A nanobody against an AraC effector-binding domain-containing protein

The target is an AraC effector-binding domain-containing protein: MDQQTTQPLEPRMKDGKALVIAGVQGRYSKATAGDIPKLWGVFDDSVKHIKKRVDGVSYGVCHNPSHGEFDYMAGVEVPSKGDVPSNFEFVELPAHHYAVFPHYGPVQALEQTYERIMFEWLPHSGYKVAGADFERYSADFDVRKGTGTVEIWLPVEPR

The starting nanobody, numbered sequentially rather than by an antibody scheme: QVQLVESGGGLVQAGGSLRLSCAASGLTDSIEYYAWFRRAPGKEREFVAAIRVSGGDTYYADSVKGRFTISRDHAKNTVSLQMNSLRPEDTAVYYCAAPTGALRGFFYDLDEFDYWGQGTRVTVSA

Here is the predicted structure of the unmutated complex.
Amino acid sequence: MDQQTTQPLEPRMKDGKALVIAGVQGRYSKATAGDIPKLWGVFDDSVKHIKKRVDGVSYGVCHNPSHGEFDYMAGVEVPSKGDVPSNFEFVELPAHHYAVFPHYGPVQALEQTYERIMFEWLPHSGYKVAGADFERYSADFDVRKGTGTVEIWLPVEPR
Amino acid sequence: QVQLVESGGGLVQAGGSLRLSCAASGLTDSIEYYAWFRRAPGKEREFVAAIRVSGGDTYYADSVKGRFTISRDHAKNTVSLQMNSLRPEDTAVYYCAAPTGALRGFFYDLDEFDYWGQGTRVTVSA
């Protein structure tokens, strides 16, 4: 008898509006993705200088996959491209239909949540990935206090 | 280049067991995941199980959870699928597969894995 409780992943489905994200970006591979926390450090030092951020939510955007590499942006929503620190770039995310997955546990375990989405949910979902996915950190997110939420937003379309 | 070769398929009665093996060769150092898929006659390929090379985390489709076990032997560079309590609906050609690179930015669709074996046939009789 299985003594552990295993719960299936159940995303909520949501239509997401187009977003403009401003932040710091790097290019990563399997070998270098462990450096992404350093990018968040650079972001944290600079984000207080953004005067027109929409809210307190933070985004980790994964996009432009190519040859085992991808771009990753640590950023915030802004109303439009505008005056930002010189090390900031912009990513425009189109409107999409999203599968939204809560992440439970520490941020260090995010890769495991991604793996469960990709291997346990996506194959039977009837969907395929439609574009850039992102992590969404709530405005009250505080890794030291364990407050706030982290979600994975996966843009999808029918197979 | 990576080459994947499956073995261990065959005919088995319902309730029985089989063990599939996948031998990986070539430039495998960049492979972080191995997976099993299957295709029943007249159906599309479906995910069965996956294993992460580092750390050994495993993942299963709901239809096989508790009955199938994926494992990896580092020394032999092989991935195995132990299939217990087999049912007629498990009848399929089973494929070993591997994607290139890390999950983020590489996994838009599990059915589009970069490397595939030729498959091994499993038939489960009533």

All structures and binding outcomes here come from computation, not from measurement.

Problem: The starting design is the first parent, the design to beat. What does A50F in its CDR2 do?

Solution: The variant is expected to be a far weaker binder. Binder A50 rests against target F119, and with phenylalanine there the complex cannot be modelled reliably. There is probably too little room for a second ring. A50 stays.

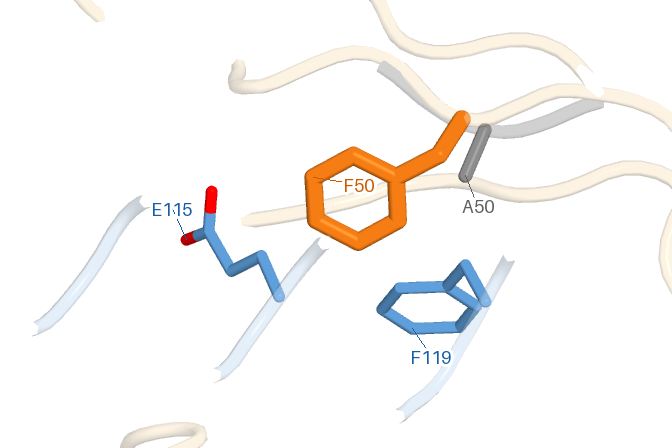
A50F beside target E115 and F119, with the old side chain gray, the new one orange and target residues blue. In every panel, a dashed line is a polar contact in that particular model; the text follows the consensus of the predictions, so the two can differ.

Problem: How does E32D/A102P, in CDR1 and CDR3, compare with the parent?

Solution: It comes out ahead in the prediction and becomes the new parent. Binder D32 is shorter than glutamate but keeps the salt bridge to target K30. Where A102 lay against K30, P102 meets target F70, and the binder shifts position. Proline may stiffen the loop while offering a nonpolar surface to that ring, though neither change is tested alone.

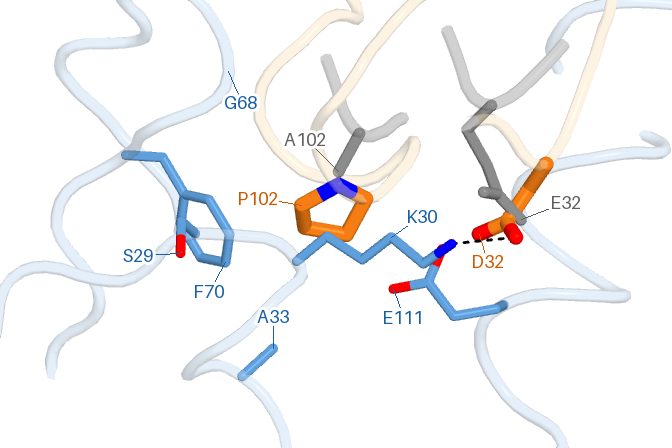
E32D/A102P among target residues including S29, K30 and F70.

Problem: What follows from D32W/Y33Q in CDR1?

Solution: The modelled interface deteriorates sharply, and the parent stands. No dependable binding arrangement emerges. Tryptophan cannot replace the charge pairing of binder D32 with target K30, and glutamine lacks the ring that Y33 lays against target E115 and F119 while hydrogen bonding to E115. Either loss could be responsible.

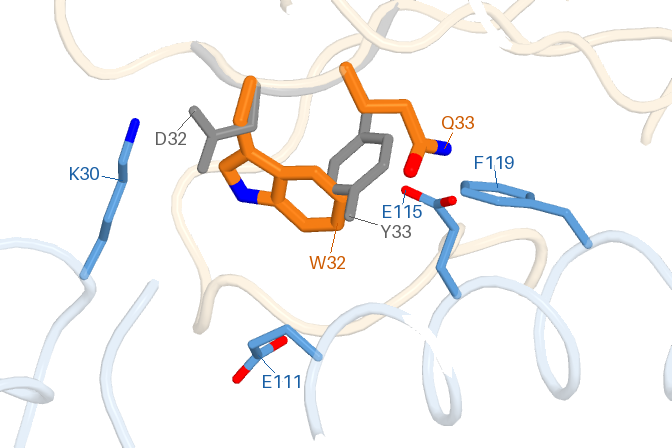
D32W/Y33Q laid onto the parent's pose, with target K30, E111, E115 and F119.

Problem: This step combines two loops, CDR2 and CDR3, in A50W/L110M. How does it fare?

Solution: The pair is predicted to be severely damaging and is dropped. The variant has no convincing placement on the target. Binder L110 makes no consistent contact in this parent, so suspicion falls on the bulky W50 beside target F119. That would agree with A50F, although M110 may contribute.

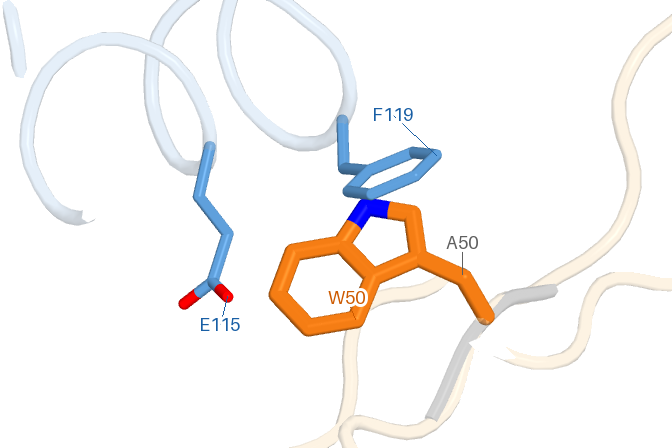
A50W laid onto the parent's pose, beside target E115 and F119.

Problem: What happens with F106L, an aromatic-to-aliphatic change in CDR3?

Solution: The modelled interface improves, and L106 is carried forward. Binder F106 has no lasting contact in the parent, and leucine only grazes target M118. Nearby, binder L103 gains packing against target E111, while R104 gives up target C62 and gains a hydrogen bond to target Y72. The benefit therefore seems indirect, perhaps because the smaller side chain lets its neighbours settle.

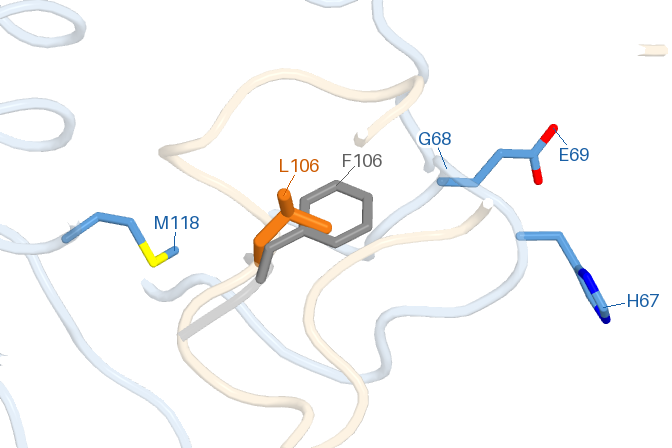
F106L with target H67, G68, E69 and M118.

Problem: I31E puts a negative charge in CDR1. What is its effect?

Solution: It comes out behind in the prediction, so I31 remains. Both isoleucine and glutamate merely brush target K30, and the new acid forms no salt bridge with it. These contacts do not explain the decline.

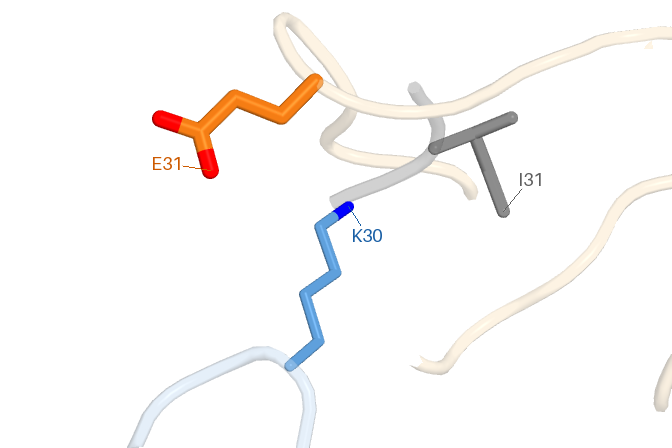
I31E near target K30, with the parent laid onto the new pose.

Problem: How does the design respond to R52Y/D57R in CDR2?

Solution: It is expected to be a stronger binder, and both changes join the parent. Previously, binder R52 formed a salt bridge with target E115, while D57 held a like charge close to that same acid. Now R57 supplies the bridge and lies against target Q112, and Y52 makes only glancing contact with E115. The pair plausibly keeps the attraction while removing a repulsion.

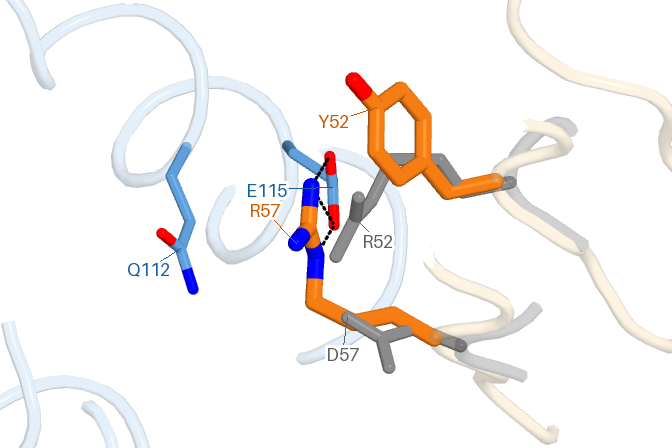
R52Y/D57R with target Q112 and E115.

Problem: Where does G101N/Y108K, in CDR3, stand against the parent?

Solution: It falls far behind in the prediction and is set aside. Binder N101 skims the target loop from P65 to G68. K108 loses the tyrosine's packing on target P65 and brings a charge near the nonpolar M118, L122 and V129. Binder Y33 also lets go of target E115. Contacts gained elsewhere, including a backbone hydrogen bond from L106 to target D133, apparently do not compensate.

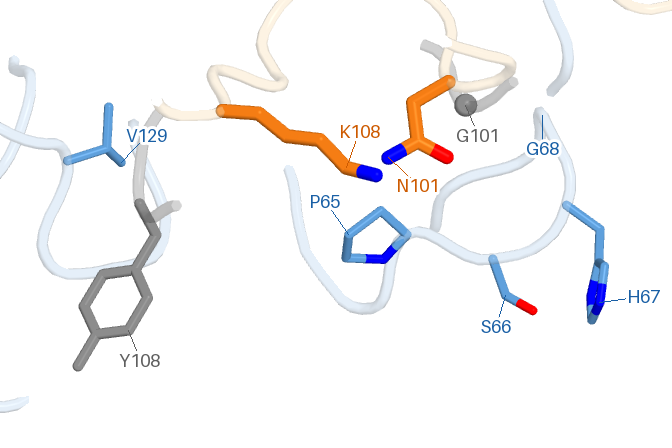
G101N/Y108K with target P65 to G68 and V129, the parent laid onto the new pose.

Problem: What does Y33F/R104G, in CDR1 and CDR3, do to the interface?

Solution: The modelled interface deteriorates greatly, and neither change is kept. Binder F33 still meets target F119 but has no hydroxyl to bond with E115. R104 had formed a salt bridge with target E135, hydrogen bonded to Y72 and packed against Y72 and Y114, whereas glycine only brushes target P65. The binder also shifts, and the cost cannot be divided between the changes.

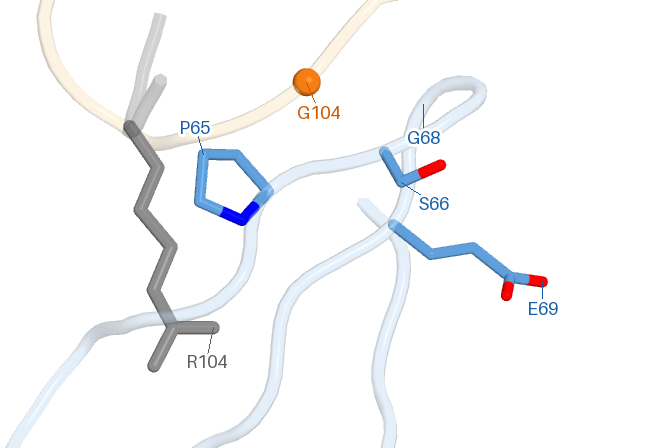
R104G with target P65, S66, G68 and E69, the parent laid onto the new pose.

Problem: Y59R places arginine in CDR2, near target E115 and E120. What is the outcome?

Solution: A much weaker binder is expected, so Y59 stays. The tyrosine hydrogen bonds to target E115 and lies across E115, R116, F119 and E120. With arginine, no trustworthy complex is found. The ring's fit along this helix probably matters more than added charge, and target R116 may repel another arginine.

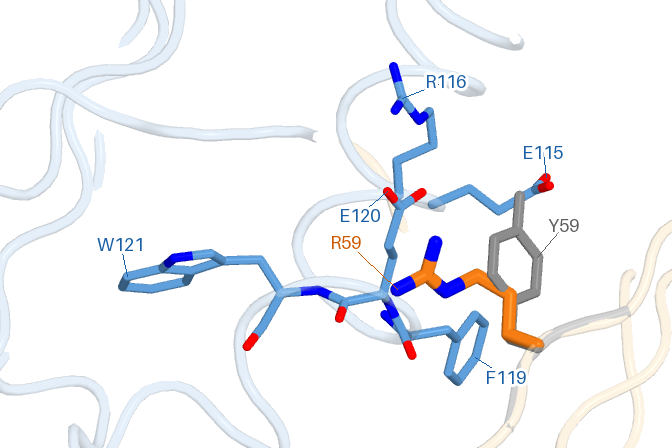
Y59R laid onto the parent's pose, with target residues including E115, R116, F119 and E120.

Problem: How does CDR3 take to R104P/Y108I?

Solution: This step is predicted to be highly damaging and leaves the parent unchanged. The variant finds no clear position on the target. Proline cannot reproduce the bonds from binder R104 to target E135 and Y72, and it may distort the loop. Isoleucine may also fail to replace Y108 against target P65.

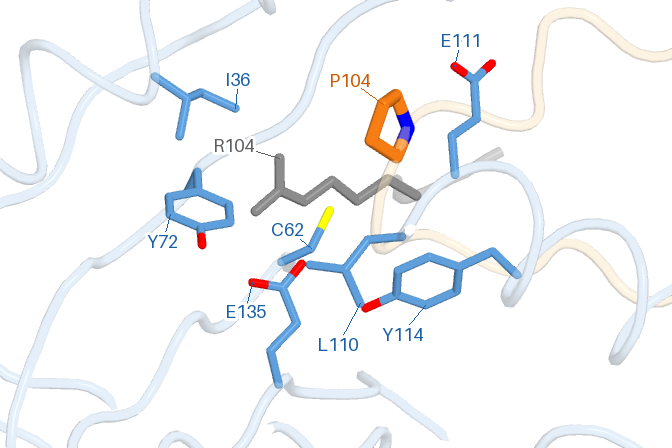
R104P among target residues including Y72, E111, Y114 and E135.

Problem: What comes of G105F/F107M, also in CDR3?

Solution: The variant comes out far behind in the prediction and is not kept. Binder F105 gains packing against target C62, P65 and F70. However, F107 had nestled among target Y114, I117, M118, D133 and L154, and methionine keeps only L154 of these while reaching L122 and V129. The hydrogen bonds from binder Y33 to target E115 and from R104 to target Y72 also disappear. New packing seems a poor trade for these established contacts.

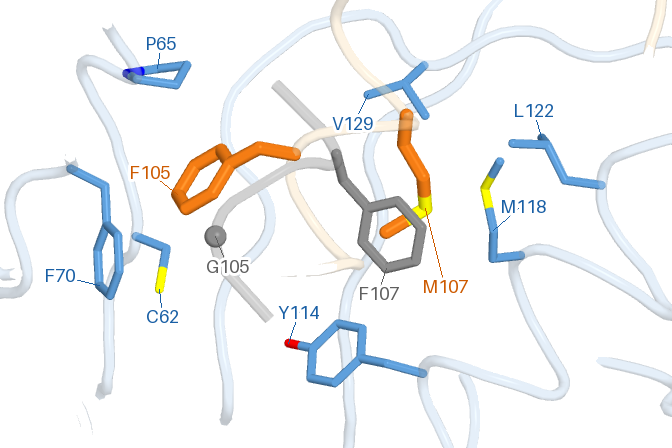
G105F/F107M with target residues including C62, P65, F70, M118 and V129.

Problem: How does R104T/F107G compare with the parent?

Solution: It is expected to bind far more weakly and is discarded. No reliable complex is modelled. Threonine is short and uncharged, unlike the arginine that reaches target E135, and glycine leaves nothing to fill the space by target Y114, I117 and M118. CDR3 probably loses polar and hydrophobic anchoring together.

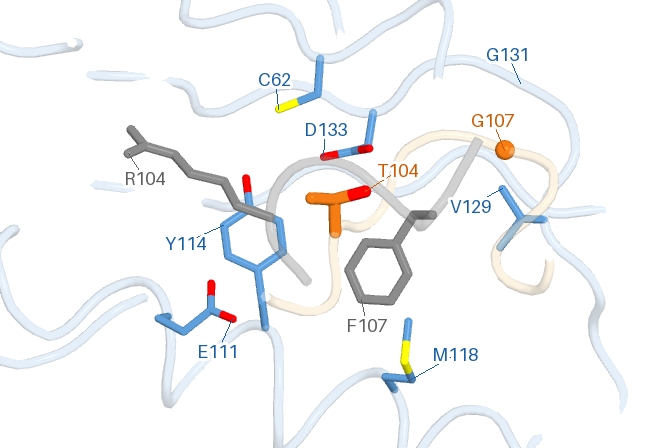
R104T/F107G laid onto the parent's pose, with target residues including E111, Y114, M118 and D133.

Problem: What is the effect of F107E/Y108S, at neighbouring CDR3 positions?

Solution: The pair is predicted to be damaging, though less so than the previous step, and the parent stands. Binder E107 lies outside the phenylalanine's largely nonpolar site, meeting target H63, P65, G131 and A132 and hydrogen bonding to the backbone of N64. S108 only grazes target V129, and binder R104 loses its hydrogen bonds to target Y72 and E111. The glutamate's alternative contacts may soften the loss.

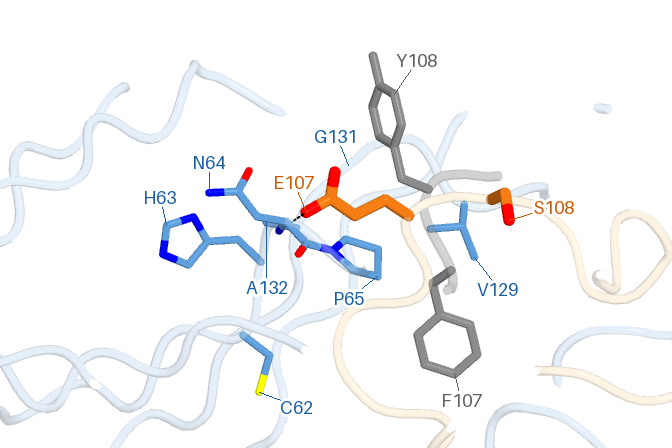
F107E/Y108S with target residues including H63, N64, P65 and V129, the parent laid onto the new pose.

Problem: L103F/R104W brings two more aromatic rings into CDR3. How does it fare?

Solution: The modelled interface deteriorates badly, and the changes are dropped. Binder L103 had fitted against target E111, Y114, E115 and M118, but phenylalanine meets only E111. W104 rests on target A33 and F70, without the arginine's bonds to E135 and Y72. The rings appear unable to occupy the original sites, though their separate effects are unknown.

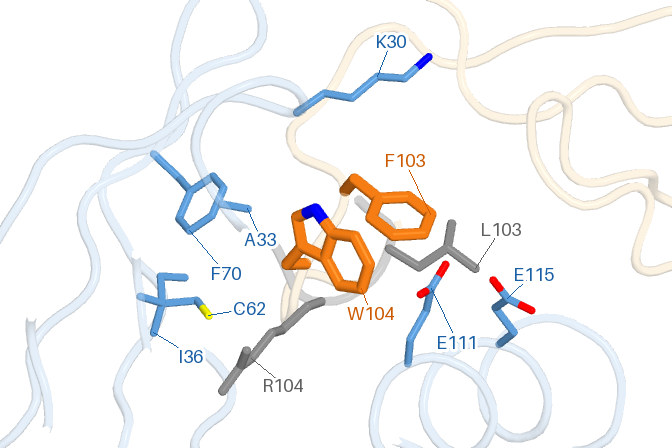
L103F/R104W with target residues including A33, F70, E111 and E115.

The best design carries E32D/R52Y/D57R/A102P/F106L, has a confidently modelled interface and comes out far ahead of the start in the prediction: QVQLVESGGGLVQAGGSLRLSCAASGLTDSIDYYAWFRRAPGKEREFVAAIYVSGGRTYYADSVKGRFTISRDHAKNTVSLQMNSLRPEDTAVYYCAAPTGPLRGLFYDLDEFDYWGQGTRVTVSA

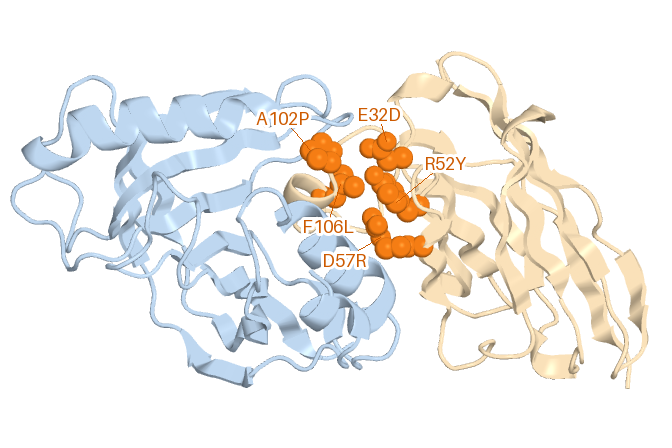
The whole final complex, with the target pale blue, the binder pale orange and side chains that differ from the start as orange spheres.

The predictions favor a binder that covers the target's helical surface around E115, M118 and F119. Tyrosines at binder positions 33 and 59 combine ring packing on F119 with hydrogen bonds to E115, while position 50 does best kept small. Binder F47, L103, L110 and F113 add nonpolar cover. In CDR3, the favored anchors are arginine at 104, reaching target E135 and Y72, and phenylalanine at 107, beside target Y114, I117 and M118. Every variant replacing either falls behind, although each also carries another change.

Around this core, the predictions favor binder D32 by target K30 together with P102 by F70, R57 by target E115 together with Y52, and leucine at 106. They argue against large rings at binder position 50, glutamate at 31, arginine at 59 and probably an acid next to target E115, and against added CDR3 bulk that gains packing at the expense of existing anchors.